Editing a minibinder against a Phytophthora DUF7587 protein

The target is a DUF7587 domain-containing protein from Phytophthora.

Target sequence: MPSTTSNLVAQFECTEDQVPERLYRVRYSGNQSLKARVKPAFKSEGDFKQAVEQHLTWCSCERTPFVSLFANKDHAGTWAQRLLEHGYHDVVLLEVDASRLGSLFCVRDLVNRQGVHTTLSERMYEDEFLVLRKIPRRSVLDKTVVSLDSVTEEETASYHSSDSEATRDGDTELSRSFCALHVDGHP

Starting binder sequence: PKELVDAFMKAFKDAQERKGSEEELRELAKRFDELSAQLENALEKAESAEEKKALEDALKLGQPPNR

Predicted complex (target, then binder):
Amino acid sequence: MPSTTSNLVAQFECTEDQVPERLYRVRYSGNQSLKARVKPAFKSEGDFKQAVEQHLTWCSCERTPFVSLFANKDHAGTWAQRLLEHGYHDVVLLEVDASRLGSLFCVRDLVNRQGVHTTLSERMYEDEFLVLRKIPRRSVLDKTVVSLDSVTEEETASYHSSDSEATRDGDTELSRSFCALHVDGHP
Amino acid sequence: PKELVDAFMKAFKDAQERKGSEEELRELAKRFDELSAQLENALEKAESAEEKKALEDALKLGQPPNR
């Protein structure tokens, strides 16, 4: 007989039409792992949904059987740049072939249609996918080391000075300085 | 918006370093929720394309700490 966990995974996983060709993940000095530290074990729909909700809770100390990926490369690139700007190192942007992943779940679908609750802004999870257990090494197509050489200048002056709600002109330089995806430098 | 992003990243670092008790972690989670709400409110009130872009980028956060 199929296990209860297997049945629940099949119930909630993406259909082929929902799966993007490429997904992205950032590795950095604070988290180098491509594997969840907890094996999947779901006894009910409630257990599955609770595990997703815990995964989406940013200050939870609870481990989950999921690993996050993002469909939007610019999303991942922005996060990588922010990590660098806040003192993290060994920042690497991974490009992943979604067809080589195991069971995959669309967070937006879980929240919008499957009854998963979250306090996150939709912009934070709109392109988030969860893979069950791990990202296999064979699914990683490319690695881009993100370094300070990809940053044109310290970002603090113009972005930091936007303390007010006043209108600003010519502030598009922040977007370009986040272009970690164009890095070709070495350590 | 820079101040809000910096506050958010400070909370992220505190959670990742596993500071404090379960009560302190719950308080950090509330702080994350408050900062996220403040970013959304600022985005809703933004008047220029530049402000909207910066706030939209601030809300494009990656994986939760320790995941």
């Amino acid at each position: 007989m199929p296990s209860t966990t297997s049945n629940l995974v099949a119930q909630f996983e993406c259909t082929e039409d929902q799966v993007p060709e490429r997904l992205y993940r950032v590795r950095y000095s604070g988290n180098q792992s491509l594997k969840a530290r907890v094996k999947p074990a779901f006894k009910s729909e409630g257990d599955f949904k609770q595990a997703v909700e815990q995964h989406l809770t940013w200050c939870s100390c609870e481990r989950t059987p999921f690993v996050s990926l993002f469909a939007n490369k610019d999303h991942a690139g922005t996060w990588a740049q922010r990590l660098l700007e806040h003192g993290y190192h060994d920042v690497v942007l991974l490009e992943v072939d979604a067809s080589r992943l195991g069971s995959l779940f669309c967070v937006r679908d879980l929240v919008n249609r499957q009854g998963v609750h979250t306090t996150l802004s939709e912009r934070m999870y709109e392109d988030e996918f969860l893979v069950l257990r791990k990202i296999p090494r064979r699914s990683v197509l490319d690695k881009t080391v993100v370094s300070l050489d990809s940053v044109t200048e310290e970002e603090t002056a113009s972005y930091h000075s936007s303390d007010s709600e006043a209108t600003r002109d010519g502030d598009t330089e922040l977007s370009r300085s986040f272009c970690a995806l164009h890095v070709d430098g070495h350590p | 918006p820079k101040e809000l992003v910096d506050a958010f990243m400070k909370a992220f670092k505190d959670a990742q370093e596993r500071k404090g008790s379960e009560e302190e972690l719950r308080e950090l989670a509330k702080r994350f929720d408050e900062l996220s709400a403040q970013l959304e409110n600022a985005l809703e009130k933004a008047e220029s394309a530049e402000e909207k872009k910066a706030l939209e980028d601030a809300l494009k956060l990656g994986q939760p700490p320790n995941r």

Every structure and every effect on binding described here comes from computation rather than experiment.

Step 1. What does S36→T, in the binder's second helix, do? Result: The edit is predicted to be beneficial, and this design becomes the current lead. Serine only grazes the target's M124, whereas threonine packs against it. The added methyl group plausibly gives the methionine more nonpolar surface to rest on, although the binder's overall pose also shifts.

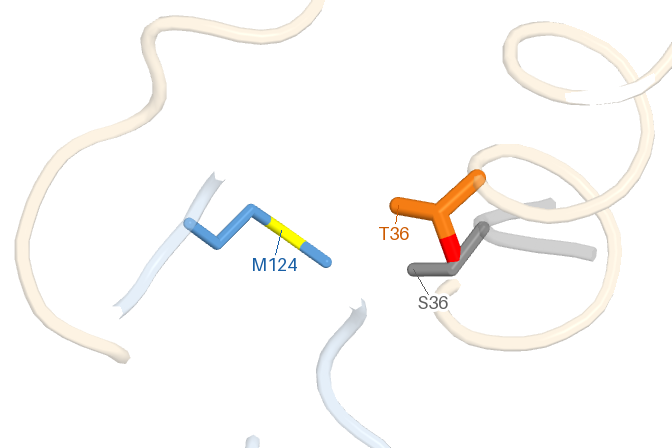
S36→T beside target M124, with the old side chain in gray, the new one in orange and the target in blue. Dashes in these pictures mark polar contacts in a single prediction; only those that persist from model to model count as bonds in the text.

Step 2. How does N66→H, in the binder's C-terminal loop, fare? Result: Predicted affinity falls, so N66 stays. Asparagine brushes the target's C59 and S60, and histidine makes equally faint contact with its Y28 and N31. The pose shifts and binder F12 loses its packing against target Y28, W79 and Y88, which may be the greater cost.

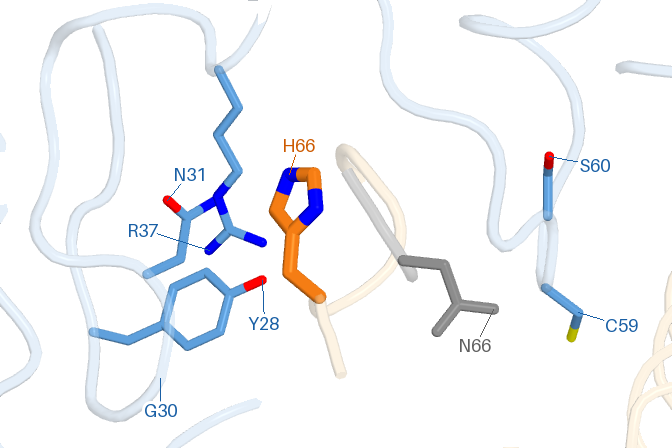
N66→H, with target residues including Y28, N31, C59 and S60.

Step 3. What happens when K13→Y in the first helix is paired with F32→W in the second? Result: The pair is predicted to be severely damaging and is dropped. In the current lead, K13 hydrogen-bonds to the backbone of target H86 and lies against H86 and Y88, while F32 rests on target W58 and C59. The edited binder cannot be placed reliably. Bulky rings may crowd these sites, but neither edit can be blamed alone.

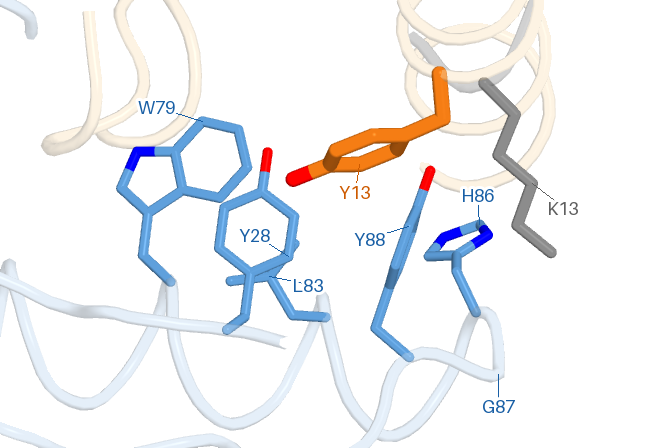
K13→Y, with target residues including H86, G87 and Y88.

Step 4. What is the effect of M9→Y in the first helix? Result: The design is predicted to bind worse, and M9 remains. Methionine fits against the target's W79, R82 and H86. Tyrosine keeps the latter two but trades W79 for W58, and in the shifted pose binder F12 again leaves target Y28, W79 and Y88. A rigid ring may suit this spot less well than a flexible chain.

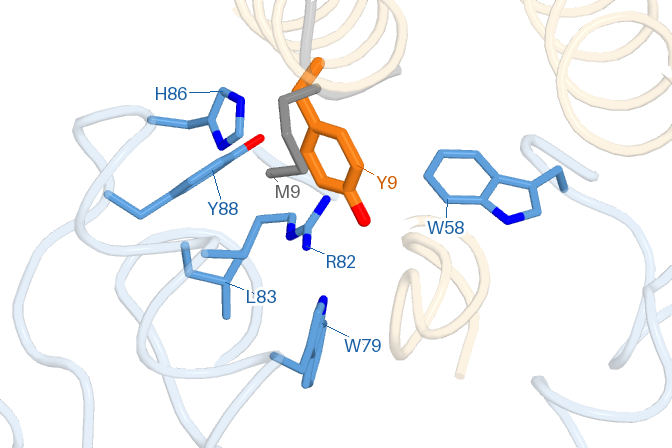
M9→Y among target residues including W58, W79, R82 and H86.

Step 5. Does L59→Q, in the third helix, make a difference? Result: It is predicted to be neutral and is not carried forward. Leucine leans on the target's R123, and glutamine keeps that contact while also reaching M124. The position apparently accepts a polar side chain of similar size.

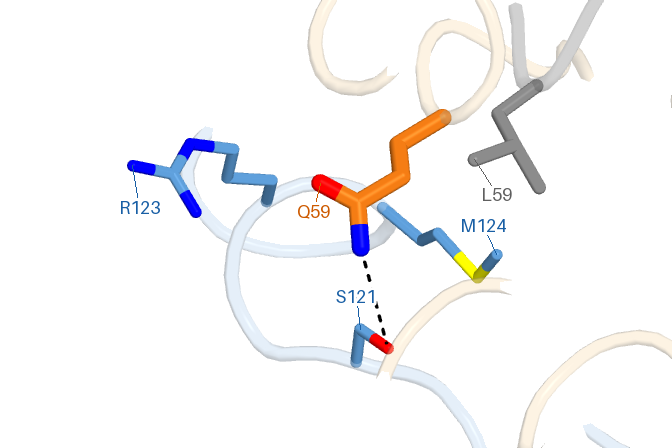
L59→Q near target S121, R123 and M124.

Step 6. What comes of reversing a charge in the third helix with E56→K? Result: Predicted affinity rises, and K56 joins the current lead. Glutamate only skims the target's R123, and lysine has no consistent partner, so the local contacts do not explain the gain. Elsewhere, among other rearrangements, binder F8 now packs against target W79.

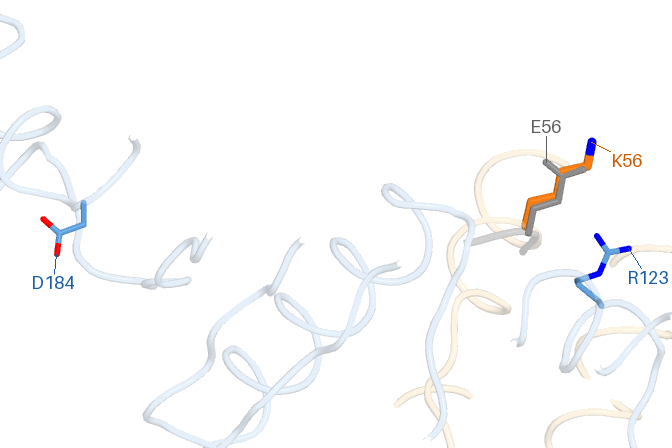
E56→K with target R123 and D184.

Step 7. How does N66→H behave with K56 in place? Result: It is again predicted to impair binding and is set aside. A glancing contact with target S60 gives way to glancing contacts with R37, H55 and E62. Histidine thus gains no firm hold, while binder F8, M9 and F12 lose target W79, L83 and Y28, respectively.

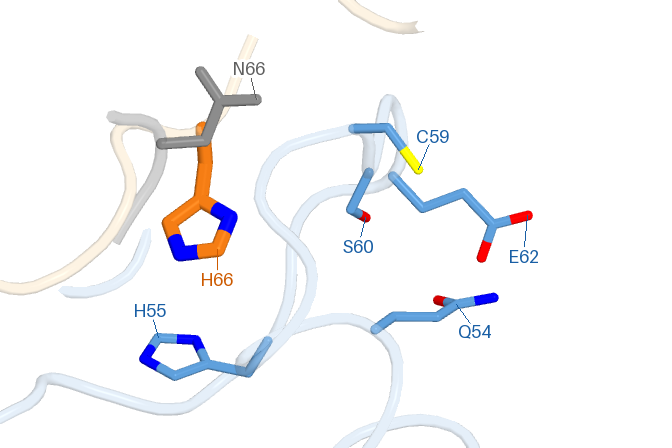
N66→H, with target residues including H55, S60 and E62.

Step 8. What does G62→I do in the C-terminal loop? Result: Predicted affinity falls sharply, so glycine stays. G62 sits lightly against the target's W58, F70 and W79, whereas isoleucine packs against its W58 and M124. Closer contact need not mean a better fit: the loop may depend on glycine's small size or unusual backbone freedom.

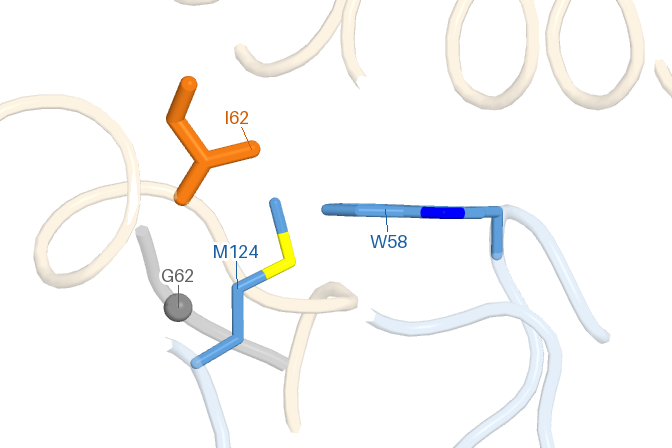
G62→I near target W58 and M124, with the old binder overlaid on the new pose.

Step 9. How does M9→F, in the first helix, compare with the current lead? Result: The edit is predicted to be deleterious and is not kept. Phenylalanine meets the same target residues as methionine (W79, R82, L83 and H86), though binder V5 loses target R82. Since tyrosine also fares worse here, the ring's shape is a likelier problem than tyrosine's hydroxyl.

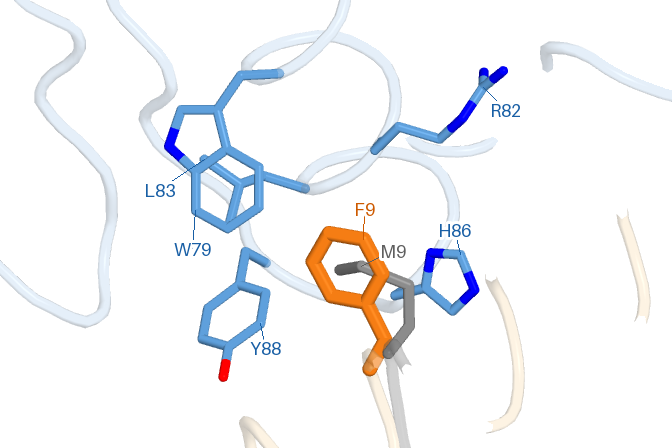
M9→F among target W79, R82, L83, H86 and Y88.

Step 10. What follows from D57→S in the third helix? Result: The design is predicted to bind far worse, and D57 is retained. Both residues hydrogen-bond to target R82 through their backbone, so that contact cannot account for the difference. The pose moves, and binder F8, M9 and F12 each lose a partner, suggesting an indirect effect.

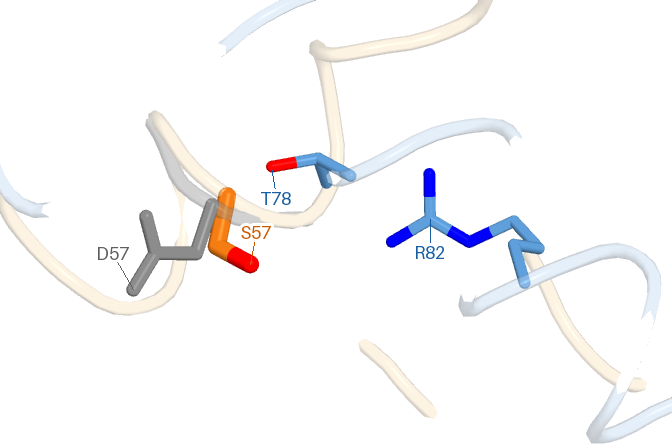
D57→S near target T78 and R82, with the old binder overlaid on the new pose.

Step 11. What about M9→I in the first helix together with L25→G in the second? Result: The combination is predicted to impair binding greatly, and neither edit is kept. Isoleucine holds on to target W79 and H86 but lacks methionine's contacts with R82 and L83. Glycine gives up most of leucine's contact with target C59 and may also destabilize the helix. Either edit could be responsible.

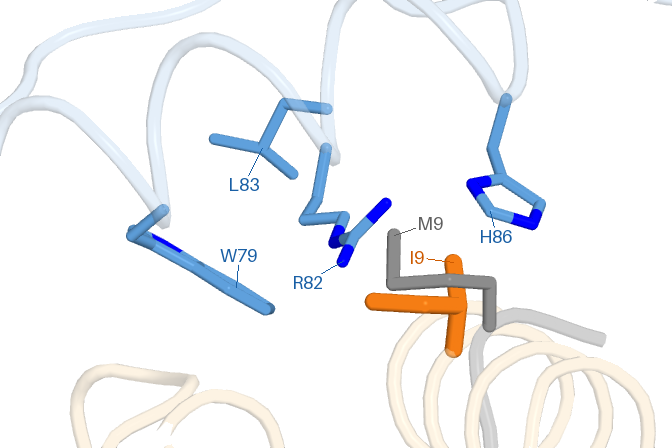
M9→I with target W79, R82, L83 and H86.

Step 12. How does F12→L in the first helix fare alongside N66→H in the loop? Result: Predicted affinity falls, leaving the current lead unchanged. Phenylalanine nestles among the target's aromatic Y28, W79 and Y88, while leucine packs only against W58. Position 66 swaps a faint touch on target S60 for faint ones on Q54 and H55. Losing the ring plausibly hurts, but N66→H is already unfavorable alone in this background.

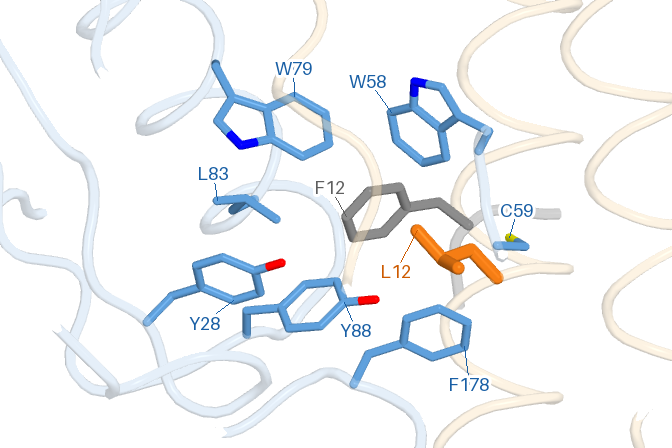
F12→L, with target residues including Y28, W58, W79 and Y88.

Step 13. What does R67→Q do at the binder's C-terminus? Result: It is predicted to be damaging, so arginine stays. R67 lies against target H55 and uses its backbone to hydrogen-bond with target R25. Glutamine does neither and only brushes the target's R37 and R63. The longer arginine may help hold the tail in place.

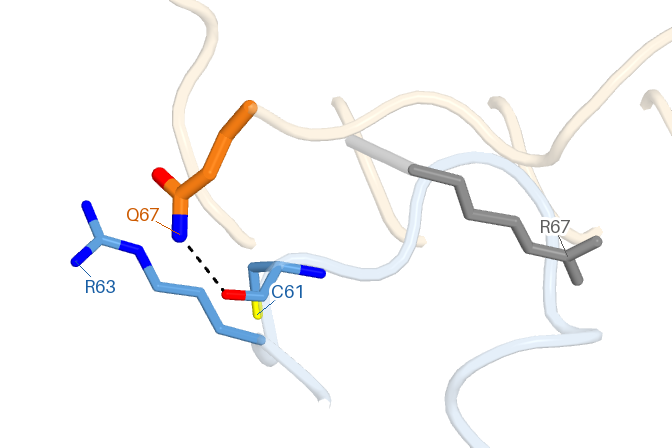
R67→Q near target C61 and R63, with the old binder overlaid on the new pose.

Step 14. What happens with E40→Q in the second helix plus L59→S in the third? Result: Predicted affinity drops steeply, and both edits are discarded. E40 forms a salt bridge with target R123 and a hydrogen bond with target S121, while neutral glutamine keeps only a slight touch on S121. Serine at 59 still contacts R123, as leucine does. The lost charge pair is a reasonable suspect, though this step does not isolate it.

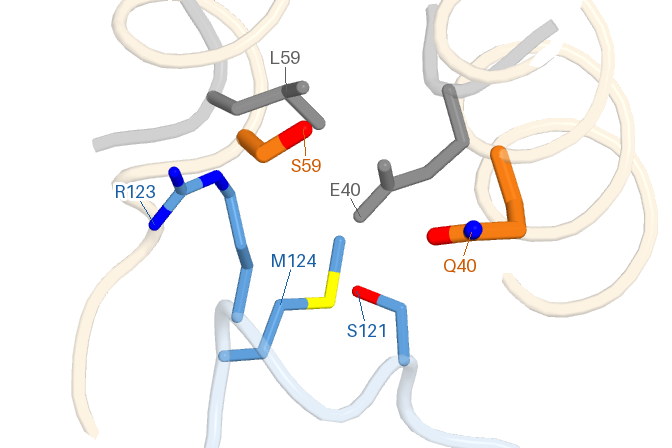
E40→Q and L59→S with target S121, R123 and M124.

Step 15. How do T36→V and E40→Q, both in the second helix, act together? Result: The design is predicted to bind worse and is not adopted. Valine keeps threonine's contact with target M124 and adds L120 and S121. Glutamine preserves the hydrogen bond to target S121 this time, but the salt bridge to R123 is gone. Any benefit from the extra packing seems too small to compensate.

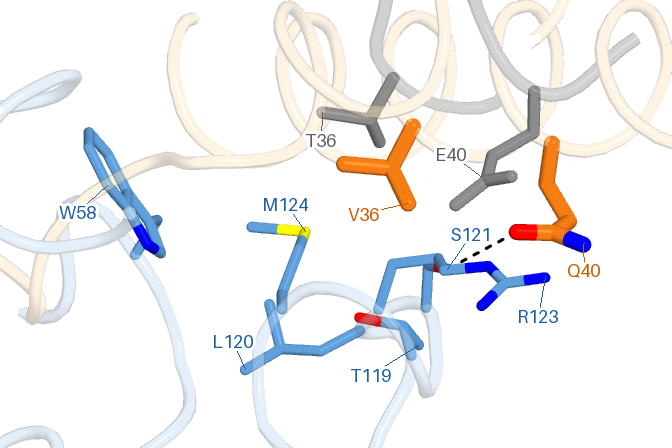
T36→V and E40→Q, with target residues including L120, S121, R123 and M124.

Step 16. What is the effect of A15→L in the first helix? Result: The edit is predicted to be strongly deleterious, so A15 remains. Alanine just reaches target C59, and leucine packs against it. However, binder F8, A29 and Q63 lose target W79, W58 and S68, respectively, suggesting that the larger side chain acts as a wedge.

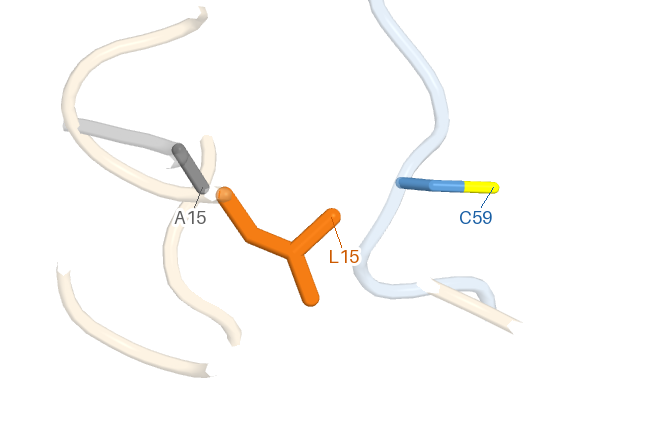
A15→L beside target C59.

Step 17. How does F32→M, in the second helix, fare? Result: It is predicted to improve binding and enters the current lead. Phenylalanine contacts target W58 and C59, while methionine keeps only W58. A flexible chain may settle more comfortably against the tryptophan, but the contacts alone do not explain the gain.

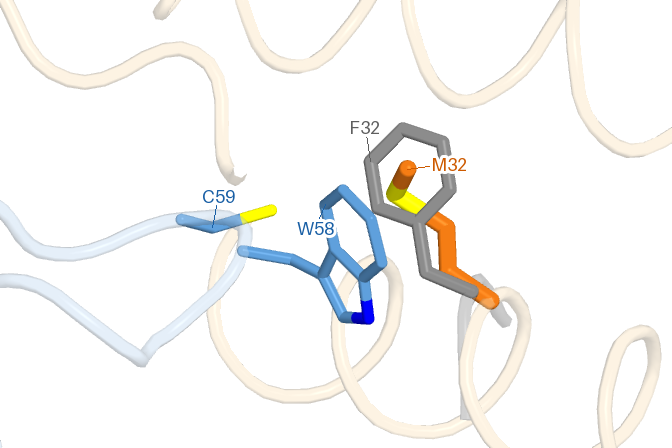
F32→M with target W58 and C59.

Step 18. What do L61→I and N66→H do together in the C-terminal loop? Result: The pair is predicted to be advantageous, and both edits are kept. Isoleucine retains leucine's backbone hydrogen bond to target H75 and its packing against W79 and M124, and adds W58. Binder N66 by now rests on target H55, as does the histidine that replaces it. The new W58 contact may help, but the credit cannot be divided, because histidine could behave differently here than in earlier backgrounds.

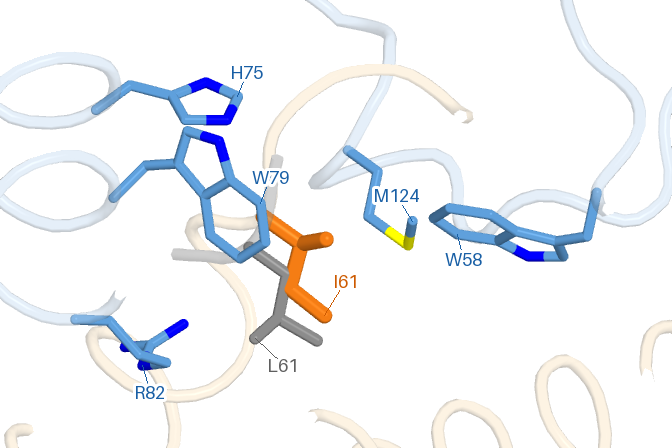
L61→I among target W58, H75, W79, R82 and M124.

The design from step 18 is the best overall. It carries F32→M, S36→T, E56→K, L61→I and N66→H, and is predicted to bind far better than the starting design, with a confidently modelled interface.

Final binder sequence: PKELVDAFMKAFKDAQERKGSEEELRELAKRMDELTAQLENALEKAESAEEKKALKDALKIGQPPHR

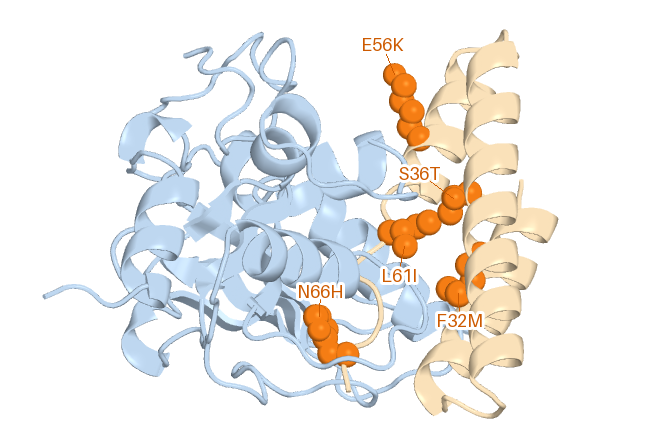
The final complex, with the target in pale blue, the binder in pale orange and side chains that differ from the start as orange spheres.

What does this target want from a binder? The predictions favor well-fitted nonpolar side chains around the target's W58, W79 and M124. On the binder, that means a flexible methionine at 9, an aromatic ring at 12, methionine over phenylalanine at 32 and threonine over serine at 36. Isoleucine at 61, tested only alongside H66, reaches all three of those target residues.

Polar contacts complete the modelled interface. Binder D6 and K13 hydrogen-bond to target H86, and binder Q16 to target Y28 and Y88, though none of these binder residues is edited alone. The predictions also favor keeping glutamate at 40 opposite target R123, on the evidence of paired edits, along with the binder's D57 and R67. Binder position 59 tolerates either leucine or glutamine.

The predictions disfavor rings at binder position 9, large side chains in place of A15 or G62, and the combination of Y13 and W32. Above all, they argue against gaining a local contact at the expense of the packing between the binder's first helix and the target's aromatic residues.